Shaping a minibinder against ribosomal protein uL24

The binder covers a surface of mixed character on uL24, a large ribosomal subunit protein from Aeromonas hydrophila subsp. hydrophila. A loop near the target's N terminus presents lysine and arginine, a helix and an adjoining strand expose a small nonpolar patch, and strands later in the chain contribute a phenylalanine and another lysine.

Target sequence: MAAKIRREDEVIVLTGKDKGKRGKVTQVLIAKGKVIVEGINQVKKHQKPVPALGQAGGIVTKEAPIDVSNVALFNSATGKADRVGFRIEDGKKVRFFKSTGELVK

Starting binder, 69 residues: SDDEDEARMRRLAQLIIYYVGRGDEARAADAVDQLKAMGLDEYERDDVLEMIESLETPMGRRLVRRFRA

This is the structural model for those sequences.
Amino acid sequence: MAAKIRREDEVIVLTGKDKGKRGKVTQVLIAKGKVIVEGINQVKKHQKPVPALGQAGGIVTKEAPIDVSNVALFNSATGKADRVGFRIEDGKKVRFFKSTGELVK
Amino acid sequence: SDDEDEARMRRLAQLIIYYVGRGDEARAADAVDQLKAMGLDEYERDDVLEMIESLETPMGRRLVRRFRA
């Protein structure tokens, strides 16, 4: 499902190792069709110390991009993934959860 | 048409990356102008700006100024 995903949306992962996990979208990679989601698709990287720069090194964790088709908007009112509809409200296009009709913030 | 708008944004973003990589500022600027003409919302504008800034080049910085103008 390729729903329109915005920065700051809460999403739920539909497939893969993180299936069922929820997180906030922190970045949308429009050219790649991918998103970065807080707490999702984390990878570990071992950084060597760089004492001259004050870097102690160690294991760091960062979120790798995931395909937008692997996430859906999370509807907190139903506790489930949902689809989005669009309508014009006050001259501006807004998003609505299809299951409840509520506005996607 | 929302799917069409999303596909067009994606294609234009890809063109910007491509032409910046080739040093073709005129064509990259044309793609920026086309994005501006789409009537992007604030979230889409932020996504475009972040993409161009991530290129970390003098041309990219000029394109950011063009996009904001």

The binder's first helix lays M9, R10, A13 and Q14 across target I30 and A31, while its third helix offers D47 and E50 to target R7. All structures here are computed, and effects on binding are predicted from them rather than measured. Each variant is built on and compared with the baseline, the best design so far. Substitutions are always in the binder, and target residues are labelled as such.

1. D5→Q/D46→E leaves predicted affinity about the same. Q5 only grazes target K93, and position 46 stays at the fringe of target R7 despite the longer acid. Both positions appear peripheral, and the starting design remains the baseline.

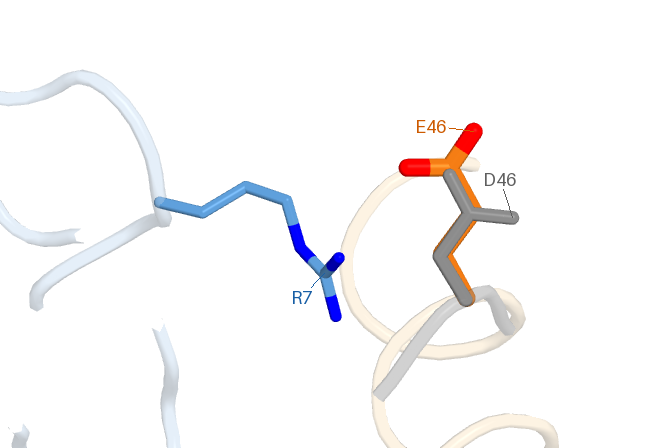
D46→E beside target R7, with the old side chain in gray, the new one in orange and target residues in blue. The close-ups each come from a single predicted structure, whose polar contacts are dashed; only those that persist from model to model count as bonds in the text.

2. With I17→E/E42→A/Y43→D/E50→D, predicted affinity holds roughly steady. D43 replaces the tyrosine's packing against target R6 with a salt bridge, and E17 rests on target A31. The shorter D50 still pairs with target R7 but no longer reaches target Q27. These gains and losses may cancel.

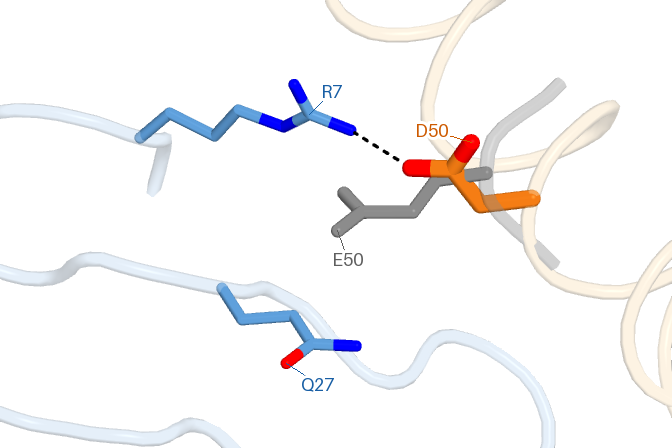
E50→D with target R7 and Q27.

3. A13→L/A29→E/Y43→D makes predicted affinity fall sharply. A13 fits against both target I30 and A31, whereas leucine meets only the first, and neighbouring Q14 loses its packing on target A31. Position 29 makes no steady contact and Y43→D is tolerated in variant 2, so excess bulk at position 13 is the likeliest cause.

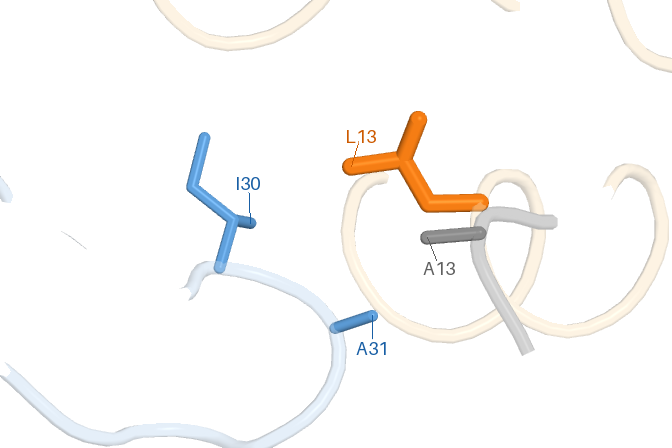
A13→L with target I30 and A31.

4. For E42→P/E50→Q/I52→P/E53→R, predicted affinity falls steeply. Q50 trades a salt bridge with target R7 for a hydrogen bond to target Q27. The other three positions have no steady target contact, but both prolines lie in helix 3. Proline lacks a backbone amide hydrogen, so P52 in particular may distort this binding helix.

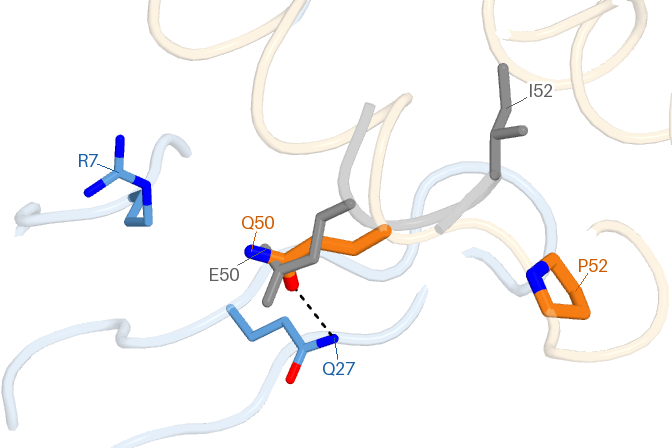
E50→Q/I52→P with target R7 and Q27.

5. M9→I/D47→N/M51→A/E56→D has little effect on predicted affinity. Isoleucine preserves the contact of position 9 with target I30. N47 gives up the salt bridge to target R7 but lies against target V28 and I30, suggesting that packing can stand in for charge here.

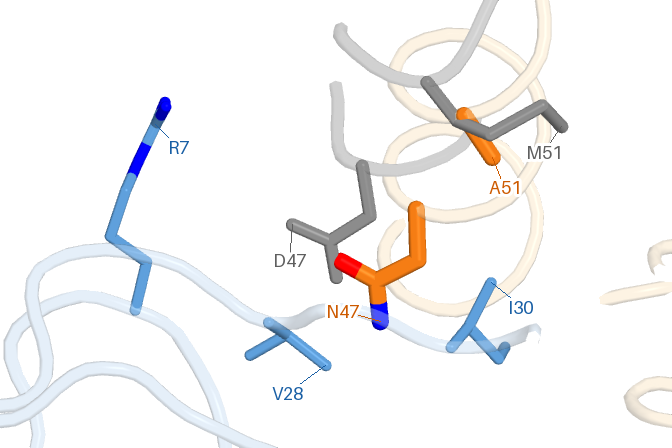
D47→N/M51→A with target R7, V28 and I30.

6. After E6→D/D30→E/Y43→D, predicted affinity falls. E6 lies against target K4, while the shorter D6 merely brushes the target's first three residues. D43 again pairs with target R6, and E30 has no steady partner. Lost reach at position 6 is a plausible explanation, though it is not isolated.

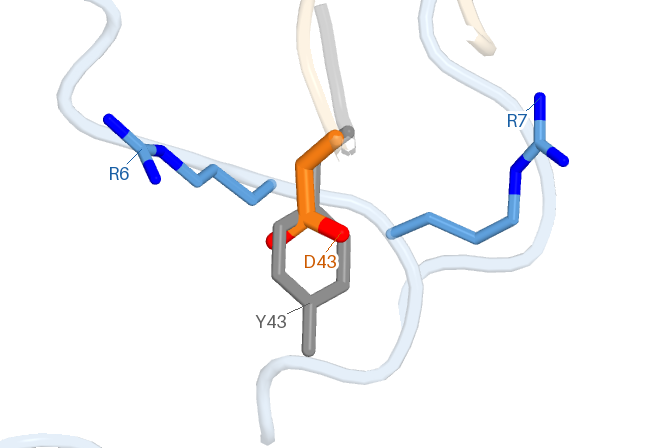
Y43→D with target R6 and R7.

7. Q14→Y/M51→H brings a large fall in predicted affinity. In the baseline, Q14 sits against target A31 and hydrogen-bonds to its backbone, while M51 hardly reaches target I30. The variant cannot be placed reliably, so its contacts are unknown, but losing the glutamine's hydrogen bond may matter.

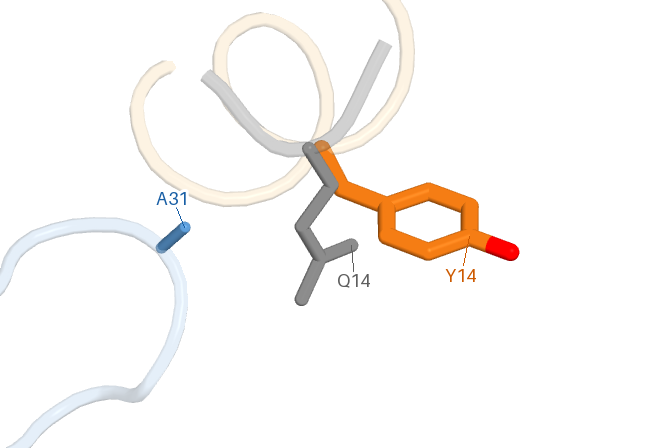
Q14→Y with target A31.

8. With E6→Y/R10→Y/Q14→R, predicted affinity falls far below the baseline. Both tyrosines find partners: Y6 meets target A2 and A3, and Y10 meets target A3, I30 and G33. However, R14 lacks the hydrogen bond to target A31, and A13 loses touch with target I30. Added aromatic contacts apparently cannot replace the original fit against the target helix.

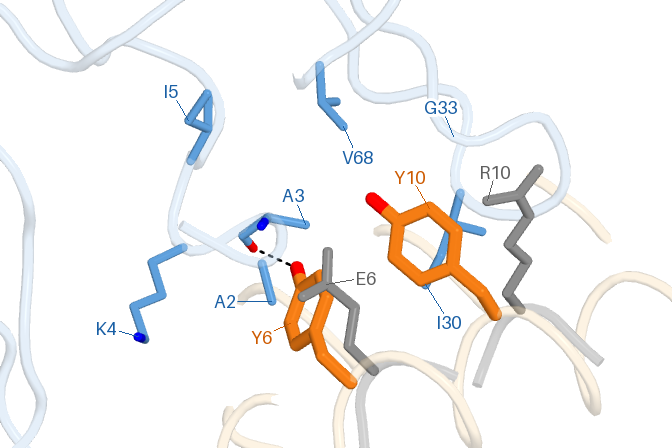
E6→Y/R10→Y among target A2, A3, K4, I30 and G33.

9. R10→Y/A13→F/D47→I/E50→S causes a steep fall in predicted affinity. No dependable binding arrangement emerges. The substitutions remove both acids that pair with target R7 and put a large ring where alanine meets target I30 and A31. Crowding would agree with variant 3, although any of the four could contribute.

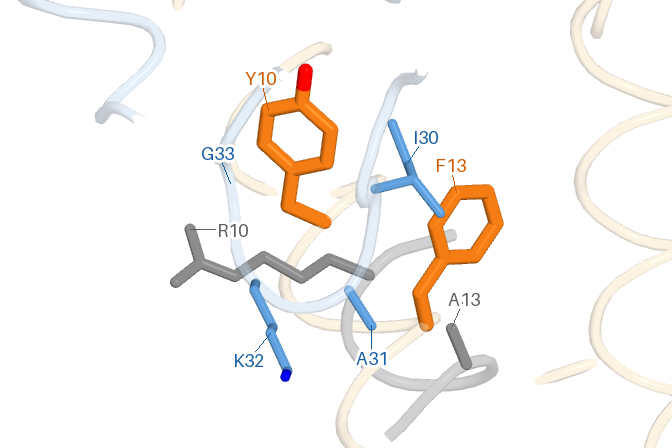
R10→Y/A13→F with target I30, A31, K32 and G33.

10. For D5→Y/R10→Y/Q14→S, predicted affinity falls heavily. The binder's placement is uncertain, so only the old contacts offer clues. D5 has no steady partner, whereas R10 and Q14 both touch target A31. Serine may be too short to reproduce the glutamine's hydrogen bond.

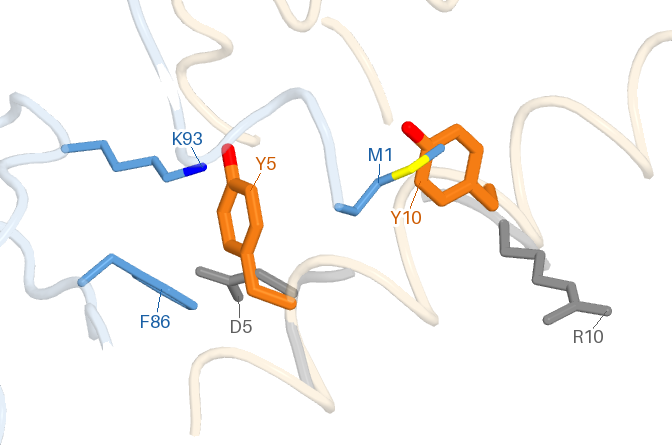
D5→Y/R10→Y with target M1, F86 and K93, the old binder laid onto the new pose.

11. A13→F/D46→E/D47→W makes predicted affinity fall sharply. The new contacts cannot be assigned with confidence. Tryptophan removes a salt bridge to target R7 and adds considerable bulk, but the recurring feature is an enlarged position 13, which again suggests little room against target I30 and A31.

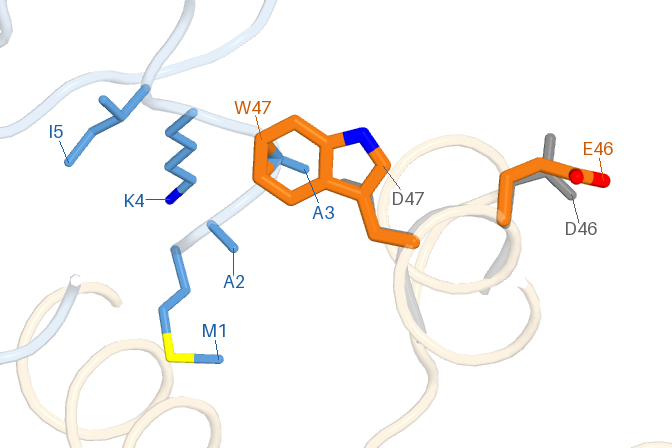
D46→E/D47→W with target M1 through I5, the old binder superimposed on the new pose.

12. With D46→E/D47→L/E50→R, predicted affinity is essentially unchanged. L47 covers target V28 and I30, while R50 puts a like charge near target R7. Both original salt bridges to that arginine disappear, but E46 forms a new one. The acidic partner can apparently move along helix 3.

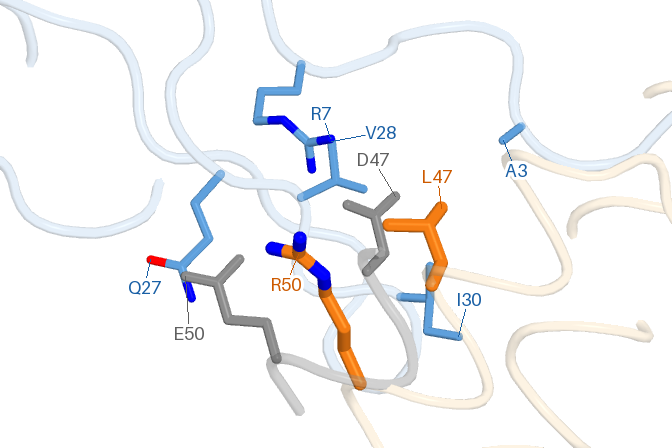
D47→L/E50→R with target A3, R7, Q27, V28 and I30.

13. E6→M/E44→V makes predicted affinity rise. Position 6 shifts from target K4 to target M1, and V44 settles against target A3, where E44 has no steady contact. M9 and L40 also gather around target M1, and G39 forms a backbone hydrogen bond with it. Together, the two nonpolar side chains seem to suit the target's nonpolar tip better than two acids do. Both carry forward in the new baseline.

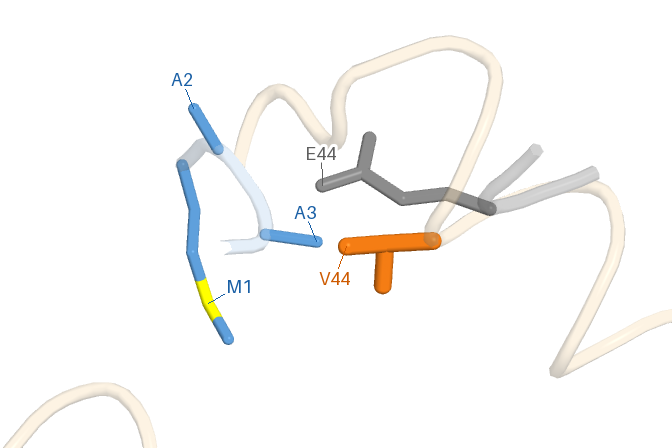
E44→V with target M1, A2 and A3.

14. On adding M9→L/L15→N/I17→V/M59→I, predicted affinity rises. L9 keeps contact with target M1 and I30, while M6 gains target A3 and R10 gains target G33. V17 only skims target A31, and positions 15 and 59 have no steady partners. Leucine may seat helix 1 better, but its contribution is not isolated. All four substitutions join the baseline.

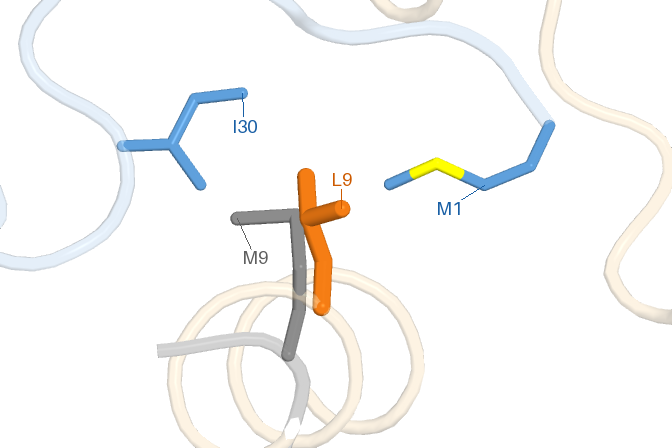
M9→L with target M1 and I30.

15. With L9→I/V17→I, predicted affinity falls. Both positions keep their partners, yet M6 loses target M1 and A3, and R10 loses target G33. Isoleucine branches closer to the backbone than leucine and may disturb its neighbours. This fits variant 5 if isoleucine is about as suitable as methionine but less so than leucine, although position 17 could also contribute.

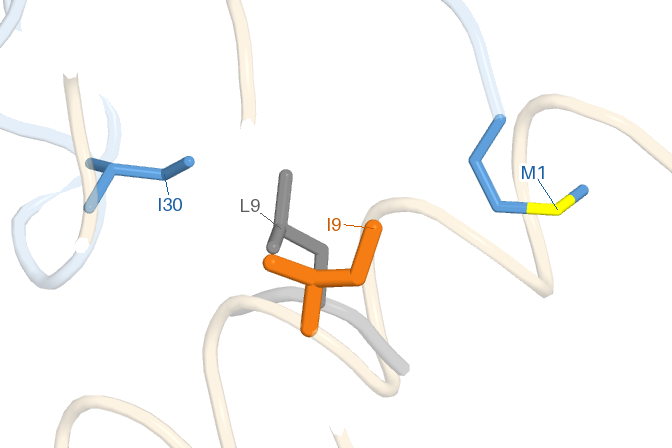
L9→I with target M1 and I30.

16. I52→L/E53→R/F67→L gives a slight rise in predicted affinity. None of these positions steadily touches the target before or after. A salt bridge appears between D3 and target K4, but the contacts do not explain how the substitutions help. All three enter the baseline.

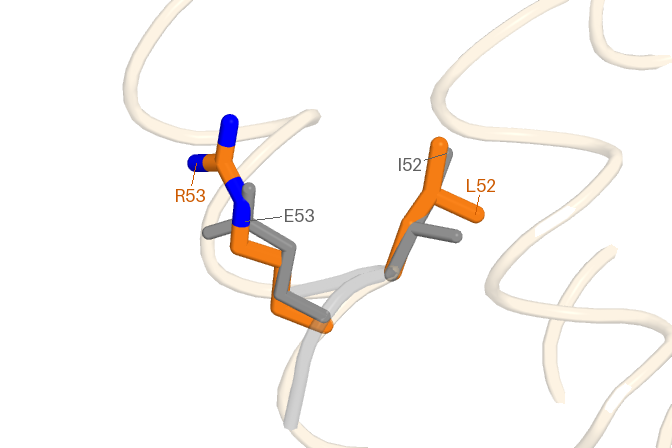
I52→L/E53→R, with no target residue near enough to be drawn.

17. For R10→N/Q14→Y, predicted affinity falls steeply. In the baseline, R10 and Q14 hydrogen-bond to the backbone of target K32 and A31, respectively. N10 bonds to the backbone of target I30 instead, and Y14 scarcely meets target A31. The original pair probably has the right reach and geometry for this stretch of backbone.

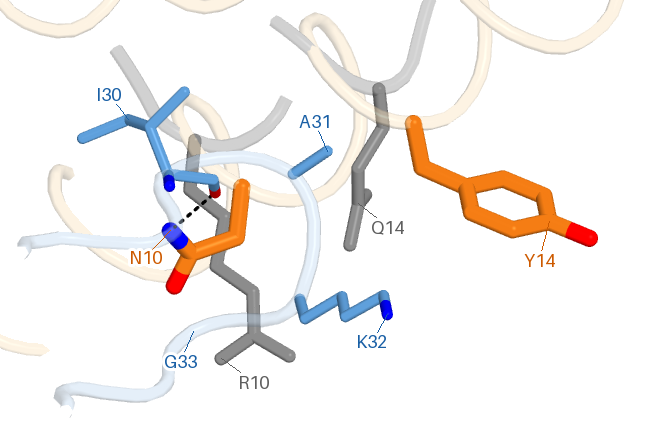
R10→N/Q14→Y with target I30, A31, K32 and G33.

18. D41→W/E50→N produces a large fall in predicted affinity. D41 lies against target M1 and A2 and shares a backbone hydrogen bond with the former, while E50 engages target R7 and Q27. Neither replacement holds a steady contact, and the binder shifts. Since position 50 tolerates change in variants 2 and 12, the bulky tryptophan in the loop is the stronger suspect.

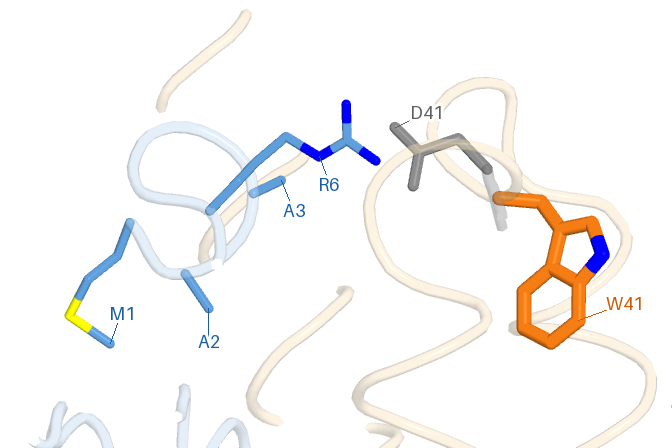
D41→W with target M1, A2, A3 and R6.

19. After L9→R/L40→Y, predicted affinity falls sharply. R9 still touches target M1 and I30 and even hydrogen-bonds to the methionine's backbone. But Y40 barely reaches target M1, and M6 and M38 lose their packing against it. A charge and a larger ring probably disrupt its nonpolar surroundings.

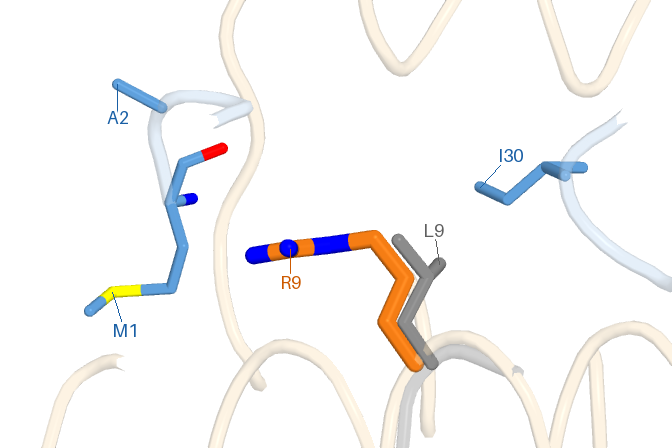
L9→R with target M1, A2 and I30.

The best design is variant 16, which accumulates the substitutions of variants 13, 14 and 16. Its predicted affinity is far above that of the start, and its interface is modelled with confidence.

Final sequence: SDDEDMARLRRLAQNIVYYVGRGDEARAADAVDQLKAMGLDEYVRDDVLEMLRSLETPIGRRLVRRLRA

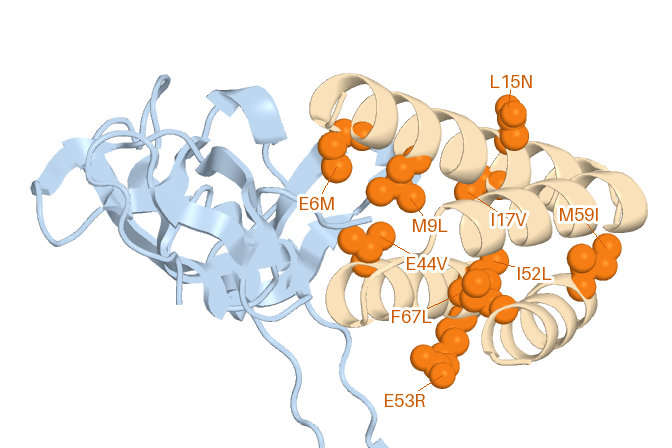
The final complex, with the target in pale blue, the binder in pale orange and side chains that differ from the start as orange spheres.

The predictions favor a binder that surrounds the target's N-terminal tip with nonpolar side chains: M6, L9, M38 and L40 around target M1, and V44 against target A2 and A3. The loop at G39 and D41 adds backbone hydrogen bonds. Against the target helix, they favor leucine at position 9, a small alanine at 13, and the long hydrogen-bond donors R10 and Q14. Acids complement the basic residues nearby, with D2 at target K93, D3 at target K4, and at least one acid on helix 3 near target R7.

The predictions disfavor bulk at position 13, replacement of R10 or Q14, a charge at 9, large aromatics at 40 or 41, and proline within helix 3. Because the substitutions come in groups, each of these preferences is an inference. Across them, preserving the close fit around target M1, I30 and A31 appears to matter more than adding contacts elsewhere.